# Designing a minibinder for a Bursaphelenchus protein-disulfide reductase

The target, protein-disulfide reductase from Bursaphelenchus: MADLLKTAQLFRNDPKGPKQVASEELRGKVVGLFFAAKWNPTCVDFTDWLKHFYQLANKDKHQFEIVFISRDHSEKDMKEYLGKHGTWLYTPYGCKTVNSLFNRYTLKQIPQLMIVQKGGTPVVDDAIDVINDPKVDAPGLVAKWKNLTTE

The starting minibinder: NPSEAEIFRNLKEIIDLLAGGKLSDLDRVAKIVKKDPSTDVIFLLTNFLEYWKKKAKKNGGDAKDLKIVKFLERVIKEAKAQ

Folding the sequences together gives this model.
Amino acid sequence: MADLLKTAQLFRNDPKGPKQVASEELRGKVVGLFFAAKWNPTCVDFTDWLKHFYQLANKDKHQFEIVFISRDHSEKDMKEYLGKHGTWLYTPYGCKTVNSLFNRYTLKQIPQLMIVQKGGTPVVDDAIDVINDPKVDAPGLVAKWKNLTTE
Amino acid sequence: NPSEAEIFRNLKEIIDLLAGGKLSDLDRVAKIVKKDPSTDVIFLLTNFLEYWKKKAKKNGGDAKDLKIVKFLERVIKEAKAQ
């Protein structure tokens, strides 16, 4: 499998409404899969930190991309939660891609932020603790992750 | 599908009760879990267990928080045994 998200529908969480993007938008970027849900208070709390991290990591160029994979129990809840997100990407509620990814990685906990290579192999199983570190250097950490992705 | 509607209703109720964190609500959570020990319910319980563990640690081992933690450990164990 050369490209995990090749057939996925991807939308950017744009303030003016969802904008569909091609999976080619991920080329050359470090990609984080963000597994989360509105019902989990830890996810909601972490989302604010992730939004700040995403802005700092991308201040000079858009080098880090996030794809949100919802474990919410309704599309309404997912869309309400997206209102608290940054301008990263997401998959549609309840699509086959969502089910496939949760089955593939056998996640027992959310939130989880998995840094993945193009084929879906994680280079970082869960980046939450390192992002929550108050001393984090966001661009430096993304550069470290990029060096772990052997292309 | 009535079975799907009941599942969603149970998930929502467990979420609301556990997020509220009242000891008086825990018997109701146990009742729902006993009737529906599904993988989705166990996933919710497991995630709330970690939330309440972190909250207890933040609050210096508050007695109420620790009772919720012990309750969740017990009902998760019981649900997995079914």

Every structure and binding effect here was computed rather than measured, and could be mistaken.

## 1. Ile15 to Val, Phe43 to Trp, Asp65 to Glu

We began with three replacements in the binder. Ile15 had rested on the target's Trp39, Phe43 against its Trp39, Arg71, Lys108, Gln109 and Ile110, and Asp65 made no lasting contact. In predicted binding, the parent, our best design so far, held a large advantage. The variant had no reliable pose. Tryptophan may have been too bulky, but it was not tested alone.

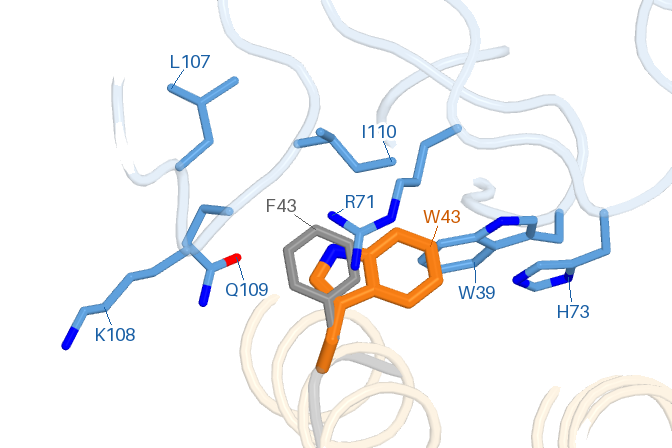
Phe43 to Trp near target Trp39 and Arg71, overlaid on the parent's pose, with the old side chain gray, the new orange and target residues blue. Throughout, dashed lines are the polar contacts of just the one model drawn; a bond that most other predictions lack is treated as absent in the text.

## 2. Phe43 to Ile

Next, that same binder ring became a smaller, branched side chain. Predicted affinity fell, and the model could not place the binder with confidence. In this parent, isoleucine perhaps covered the site less well.

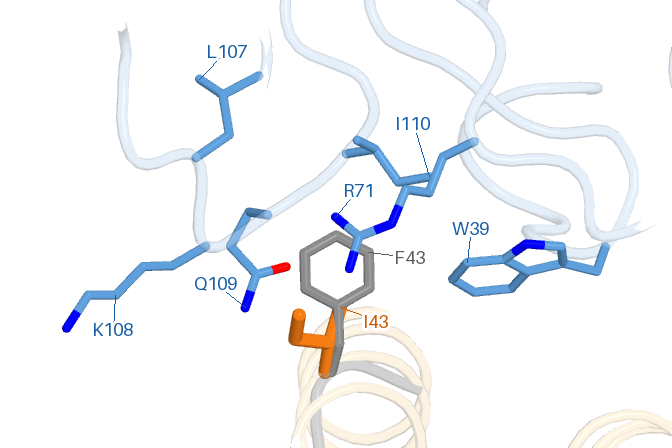
Phe43 to Ile near target Trp39 and Gln109, overlaid on the parent's pose.

## 3. Phe8 to Ser

The binder's Phe8, on helix 1, had leaned on the target's His73. With serine, it was predicted to bind about as well. Ser8 only grazed His73, so the ring had apparently contributed little. We kept the parent.

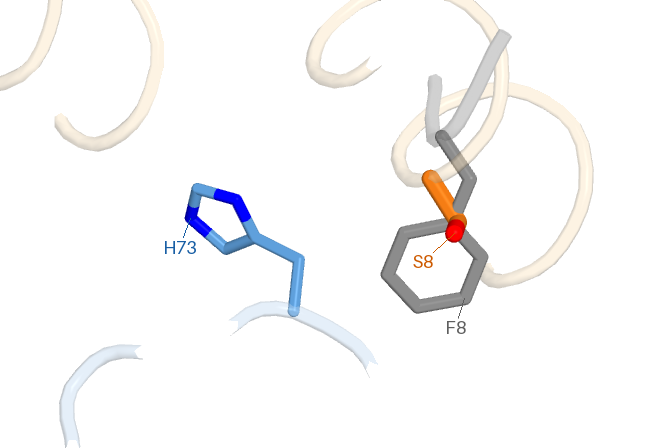
Phe8 to Ser beside target His73.

## 4. Leu11 to Gln, Asp40 to Gln, Phe43 to Tyr

Here the binder's Leu11 had touched target His73, Asp40 formed a salt bridge with target Arg71, and Phe43 sat among the target's loops. The variant was predicted to bind far more loosely, and no dependable pose emerged. Losing the charge pair could have hurt, as could either other change.

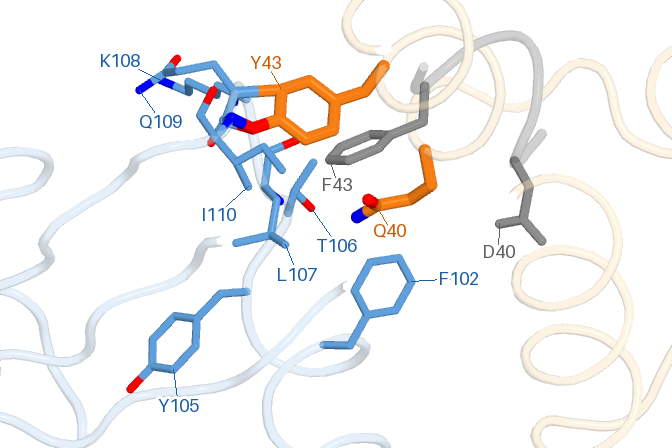
Phe43 to Tyr and Asp40 to Gln, with target Lys108, Gln109 and Ile110.

## 5. Tyr51 to Lys

The binder's Tyr51, on helix 3, had lain against target Pro41. In predicted binding, the advantage went to the variant, which became the parent.

Lys51 itself had no steady contact, but the pose shifted. Binder Glu4 now hydrogen-bonded to target His73, Ile7 touched that histidine, and Phe8 reached target Trp39. Meanwhile, binder Leu11 left His73, and Ile15 and Phe43 left Trp39. Removing the tyrosine may have let the binder settle more favorably.

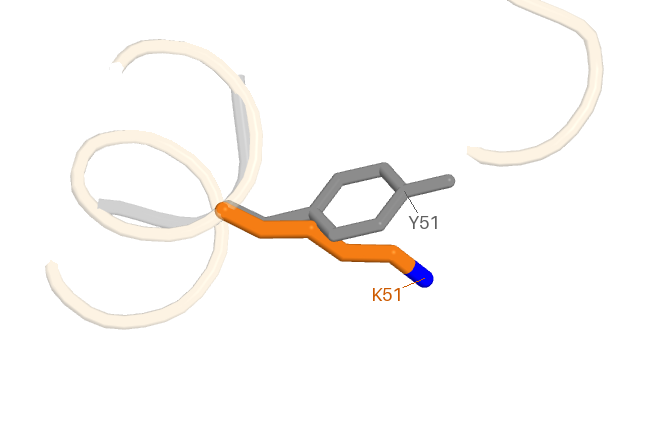
Tyr51 to Lys, with the old binder overlaid on the new pose and no target residue near enough to draw.

## 6. Asp40 to Met

The binder's Asp40 now touched target Trp39 and Arg71, salt-bridged the arginine and hydrogen-bonded to His73. With methionine, predicted affinity dropped steeply and the pose became uncertain. An uncharged, oily side chain cannot replace those polar bonds, which probably explained the loss.

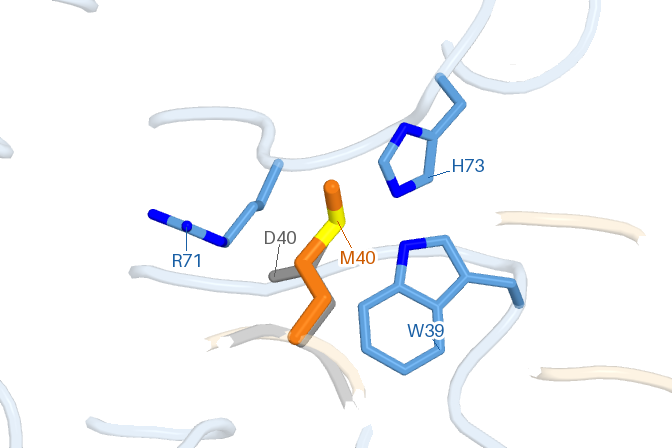
Asp40 to Met near target Trp39, Arg71 and His73, overlaid on the parent's pose.

## 7. Ile15 to Trp

Since the shift, the binder's Ile15 had rested on target Pro41. Tryptophan was predicted to make it bind much worse, with no convincing placement. The large ring probably did not fit there.

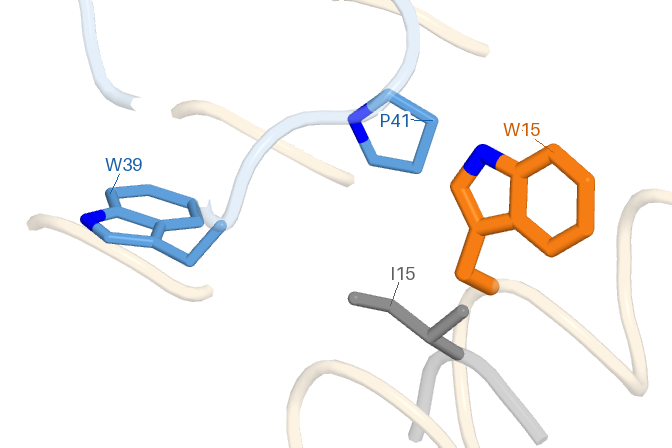
Ile15 to Trp near target Trp39 and Pro41.

## 8. Phe43 to Tyr

This replacement added only a hydroxyl to the binder ring lying against target Arg71 and Leu107 through Ile110. The modelled binding was far looser, and the pose was unresolved. The site may have lacked room, or a hydrogen-bond partner, for that hydroxyl.

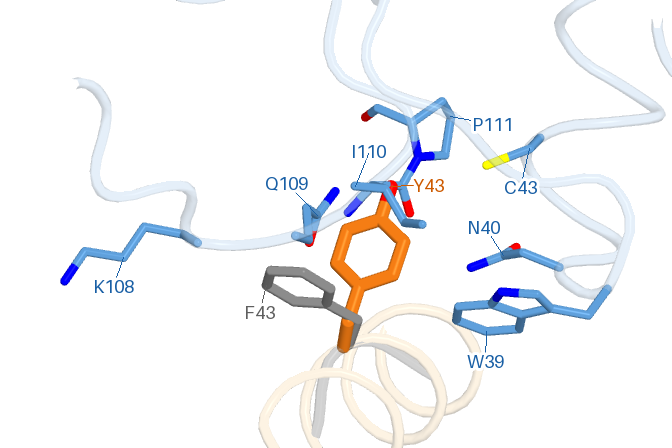
Phe43 to Tyr near target Trp39, Asn40 and Ile110, overlaid on the parent's pose.

## 9. Ile7 to Leu, Phe8 to Asp, Phe43 to Ile

The binder's Ile7 had touched target His73, Phe8 both Trp39 and His73, and Phe43 Arg71 and Leu107 through Ile110. In predicted binding, the variant held a large advantage, and we carried all three replacements forward.

Leu7 stayed on His73. Asp8 touched and hydrogen-bonded to it, despite the like charge of target Asp77 nearby. Ile43 nestled against Trp39, Arg71, Lys108 and Gln109, making a backbone hydrogen bond to Gln109. Binder Glu4 lost its bond to His73, and Asp40 stopped packing against Arg71.

The new hydrogen bonds may have helped, but no single replacement could take the credit. Remember that Ile43 alone had lowered predicted affinity in the starting design, so its value seemed to depend on context.

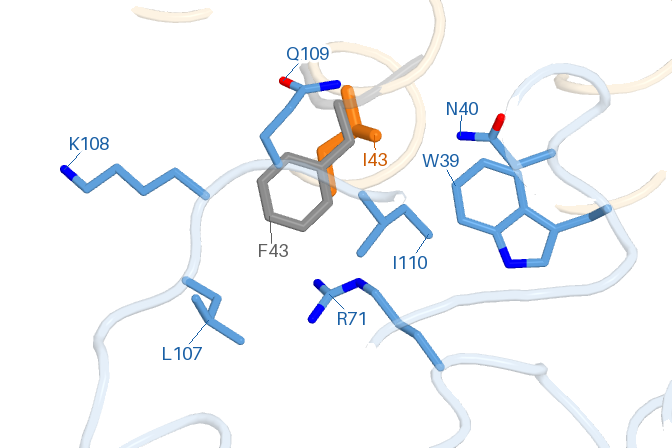
Phe43 to Ile among target Trp39, Arg71, Lys108 and Gln109.

## 10. Leu11 to Gln, Ile15 to Arg, Asn47 to Gln

The binder's Leu11 had covered target Trp39, and Ile15 target Pro41. Its Asn47 touched target Thr42 and hydrogen-bonded to Asn40 and the Ile110 backbone. Predicted affinity fell sharply, and no trustworthy pose remained. Polar groups may have suited those rings poorly, or the longer amide may have overshot its partners.

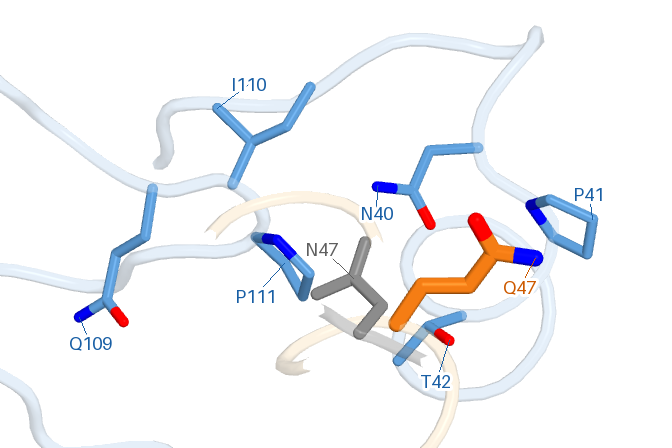
Asn47 to Gln near target Asn40, Thr42 and Ile110.

## 11. Asp40 to Glu, Ile43 to Phe, Thr46 to Leu

On helix 3, the binder's Asp40 had engaged target Trp39, Arg71 and His73, while Ile43 and Thr46 both touched Gln109. Together, the replacements were predicted to make binding much worse.

Glu40 kept the salt bridge and Trp39 contact but lost the His73 hydrogen bond. Phe43 lay along Leu107 through Ile110 without the backbone bond, and Leu46 only brushed Lys108. Preserving the charge pair was apparently not enough.

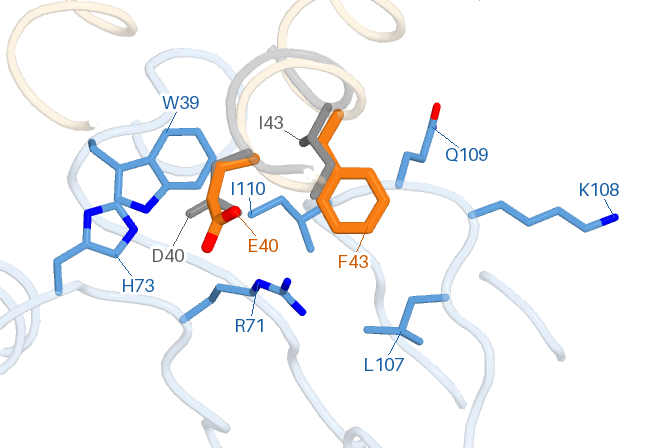
Ile43 to Phe and Asp40 to Glu, with target Arg71, His73 and Gln109.

## 12. Ala19 to Arg

The binder's Ala19, on helix 1, had made no consistent contact. With arginine, it was predicted to bind much like the parent, which we retained. Arg19 just skimmed target Pro41, suggesting a position at the interface's edge.

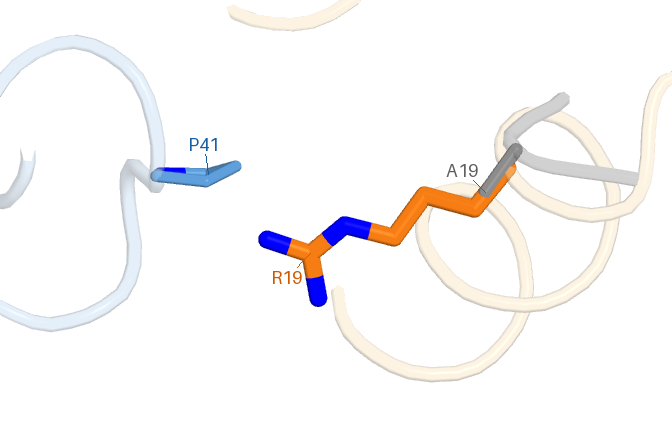
Ala19 to Arg near target Pro41.

## 13. Glu4 to Arg, Leu7 to Met, Asn47 to Gly

The binder's Glu4 had grazed target His73, Leu7 rested on it, and Asn47 bridged target Asn40 and Ile110. In predicted binding, the parent came out far ahead.

Arg4 gained packing and a hydrogen bond to the His73 backbone, but Met7 and Asp8 no longer packed there, and Asp8 moved away from target Asp77. Binder Ile43 reached Ile110 but lost its backbone bond to Gln109. Gly47 scarcely met target Thr42. Losing the asparagine's bonds, and putting flexible glycine in a helix, plausibly outweighed the gains.

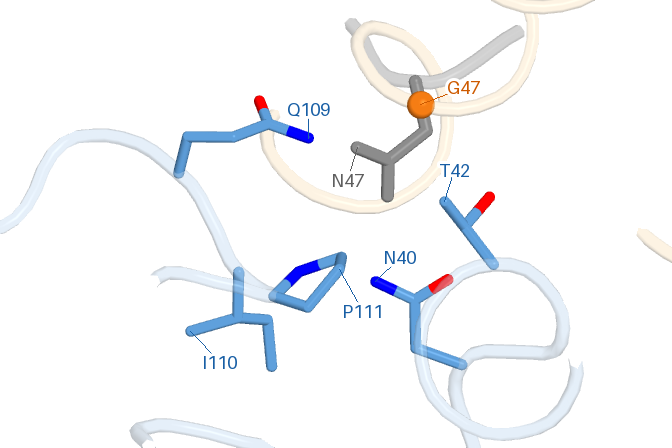
Asn47 to Gly near target Asn40, Thr42 and Ile110.

## 14. Leu7 to Ala, Asp8 to Val, Leu11 to Arg

On helix 1, the binder's Leu7 and Asp8 had held target His73, and Leu11 lay on Trp39. Predicted affinity dropped a long way.

Ala7 and Val8 lost steady contact, though Arg11 stayed on Trp39. Binder Ile43 gained target Ile110, and Leu44 gained Trp39 and Asn40. That extra packing seemingly could not compensate for releasing His73.

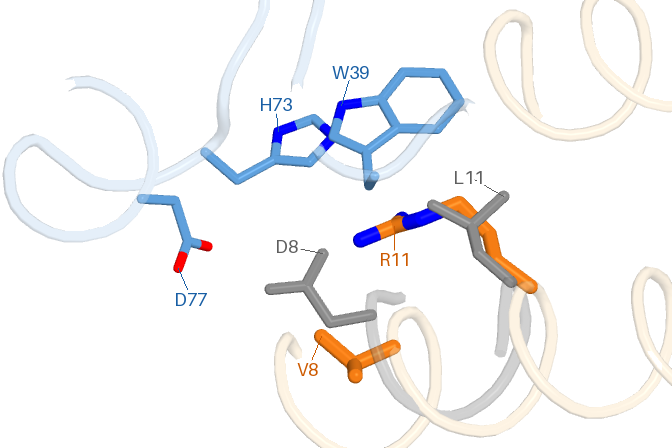
Leu11 to Arg and Asp8 to Val, with target Trp39, His73 and Asp77.

## 15. Ile15 to Thr

We returned to the binder's contact with target Pro41. Threonine was predicted to make little difference to binding, so the parent stayed. Thr15 still rested on the proline. Given the tryptophan result, compactness seemed to matter more here than oiliness.

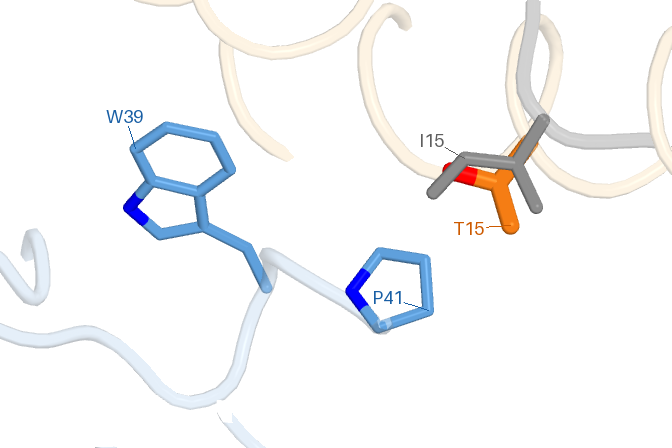
Ile15 to Thr near target Trp39 and Pro41.

## 16. Asp8 to Thr, Ile43 to Ser, Leu44 to Asp

The binder's Asp8 had hydrogen-bonded to target His73, Ile43 sat between Trp39 and Gln109, and Leu44 touched Pro41. The variant was predicted to bind far more weakly and had no credible pose. Making two hydrophobic contacts polar was a likely cause, though we could not separate the replacements.

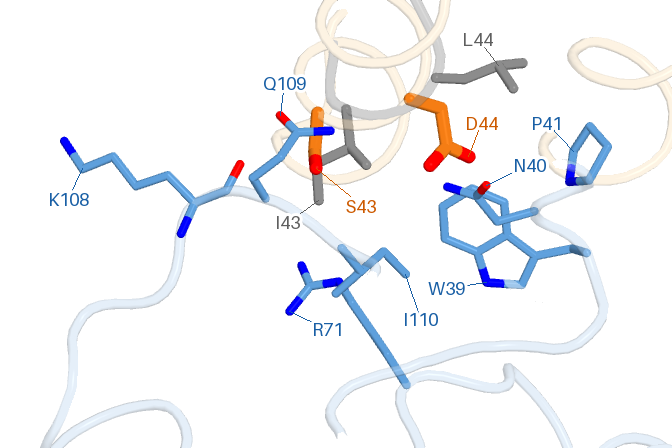
Ile43 to Ser and Leu44 to Asp near target Trp39, Pro41 and Gln109, overlaid on the parent's pose.

## What the predictions favor

The best overall was design 9, combining Ile7 to Leu, Phe8 to Asp, Phe43 to Ile and Tyr51 to Lys. It had a confidently modelled interface and was predicted to bind far better than the start.

Its sequence: NPSEAELDRNLKEIIDLLAGGKLSDLDRVAKIVKKDPSTDVIILLTNFLEKWKKKAKKNGGDAKDLKIVKFLERVIKEAKAQ

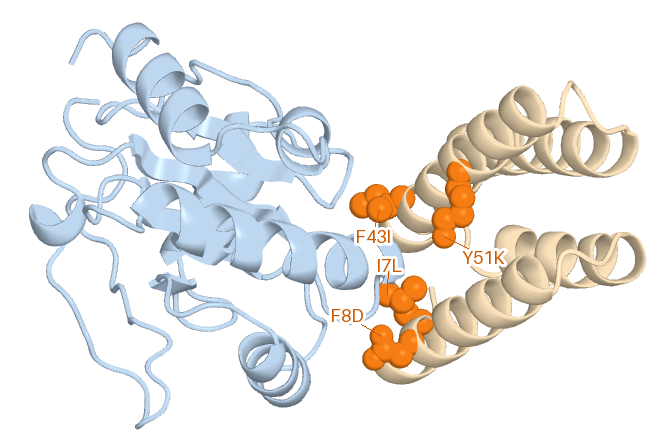
The final complex, with the target pale blue, the binder pale orange and side chains differing from the start as orange spheres.

So what did this target want? On the binder's helix 3, the predictions favored aspartate at 40, bonding to target Arg71 and His73, and asparagine at 47, bridging target Asn40 and the Ile110 backbone. They favored hydrophobic isoleucine at 43, though only alongside the other replacements, and lysine over tyrosine at 51. Binder Leu44 and Thr46 added packing against target Pro41 and Gln109.

On helix 1, they favored Leu7 and Asp8 against target His73, Leu11 on Trp39, and a compact residue at 15 against Pro41. Several of these preferences rested only on combined replacements. The clearest things to avoid, each tested alone, were methionine in place of the charge at 40, tyrosine at 43 and bulky tryptophan at 15.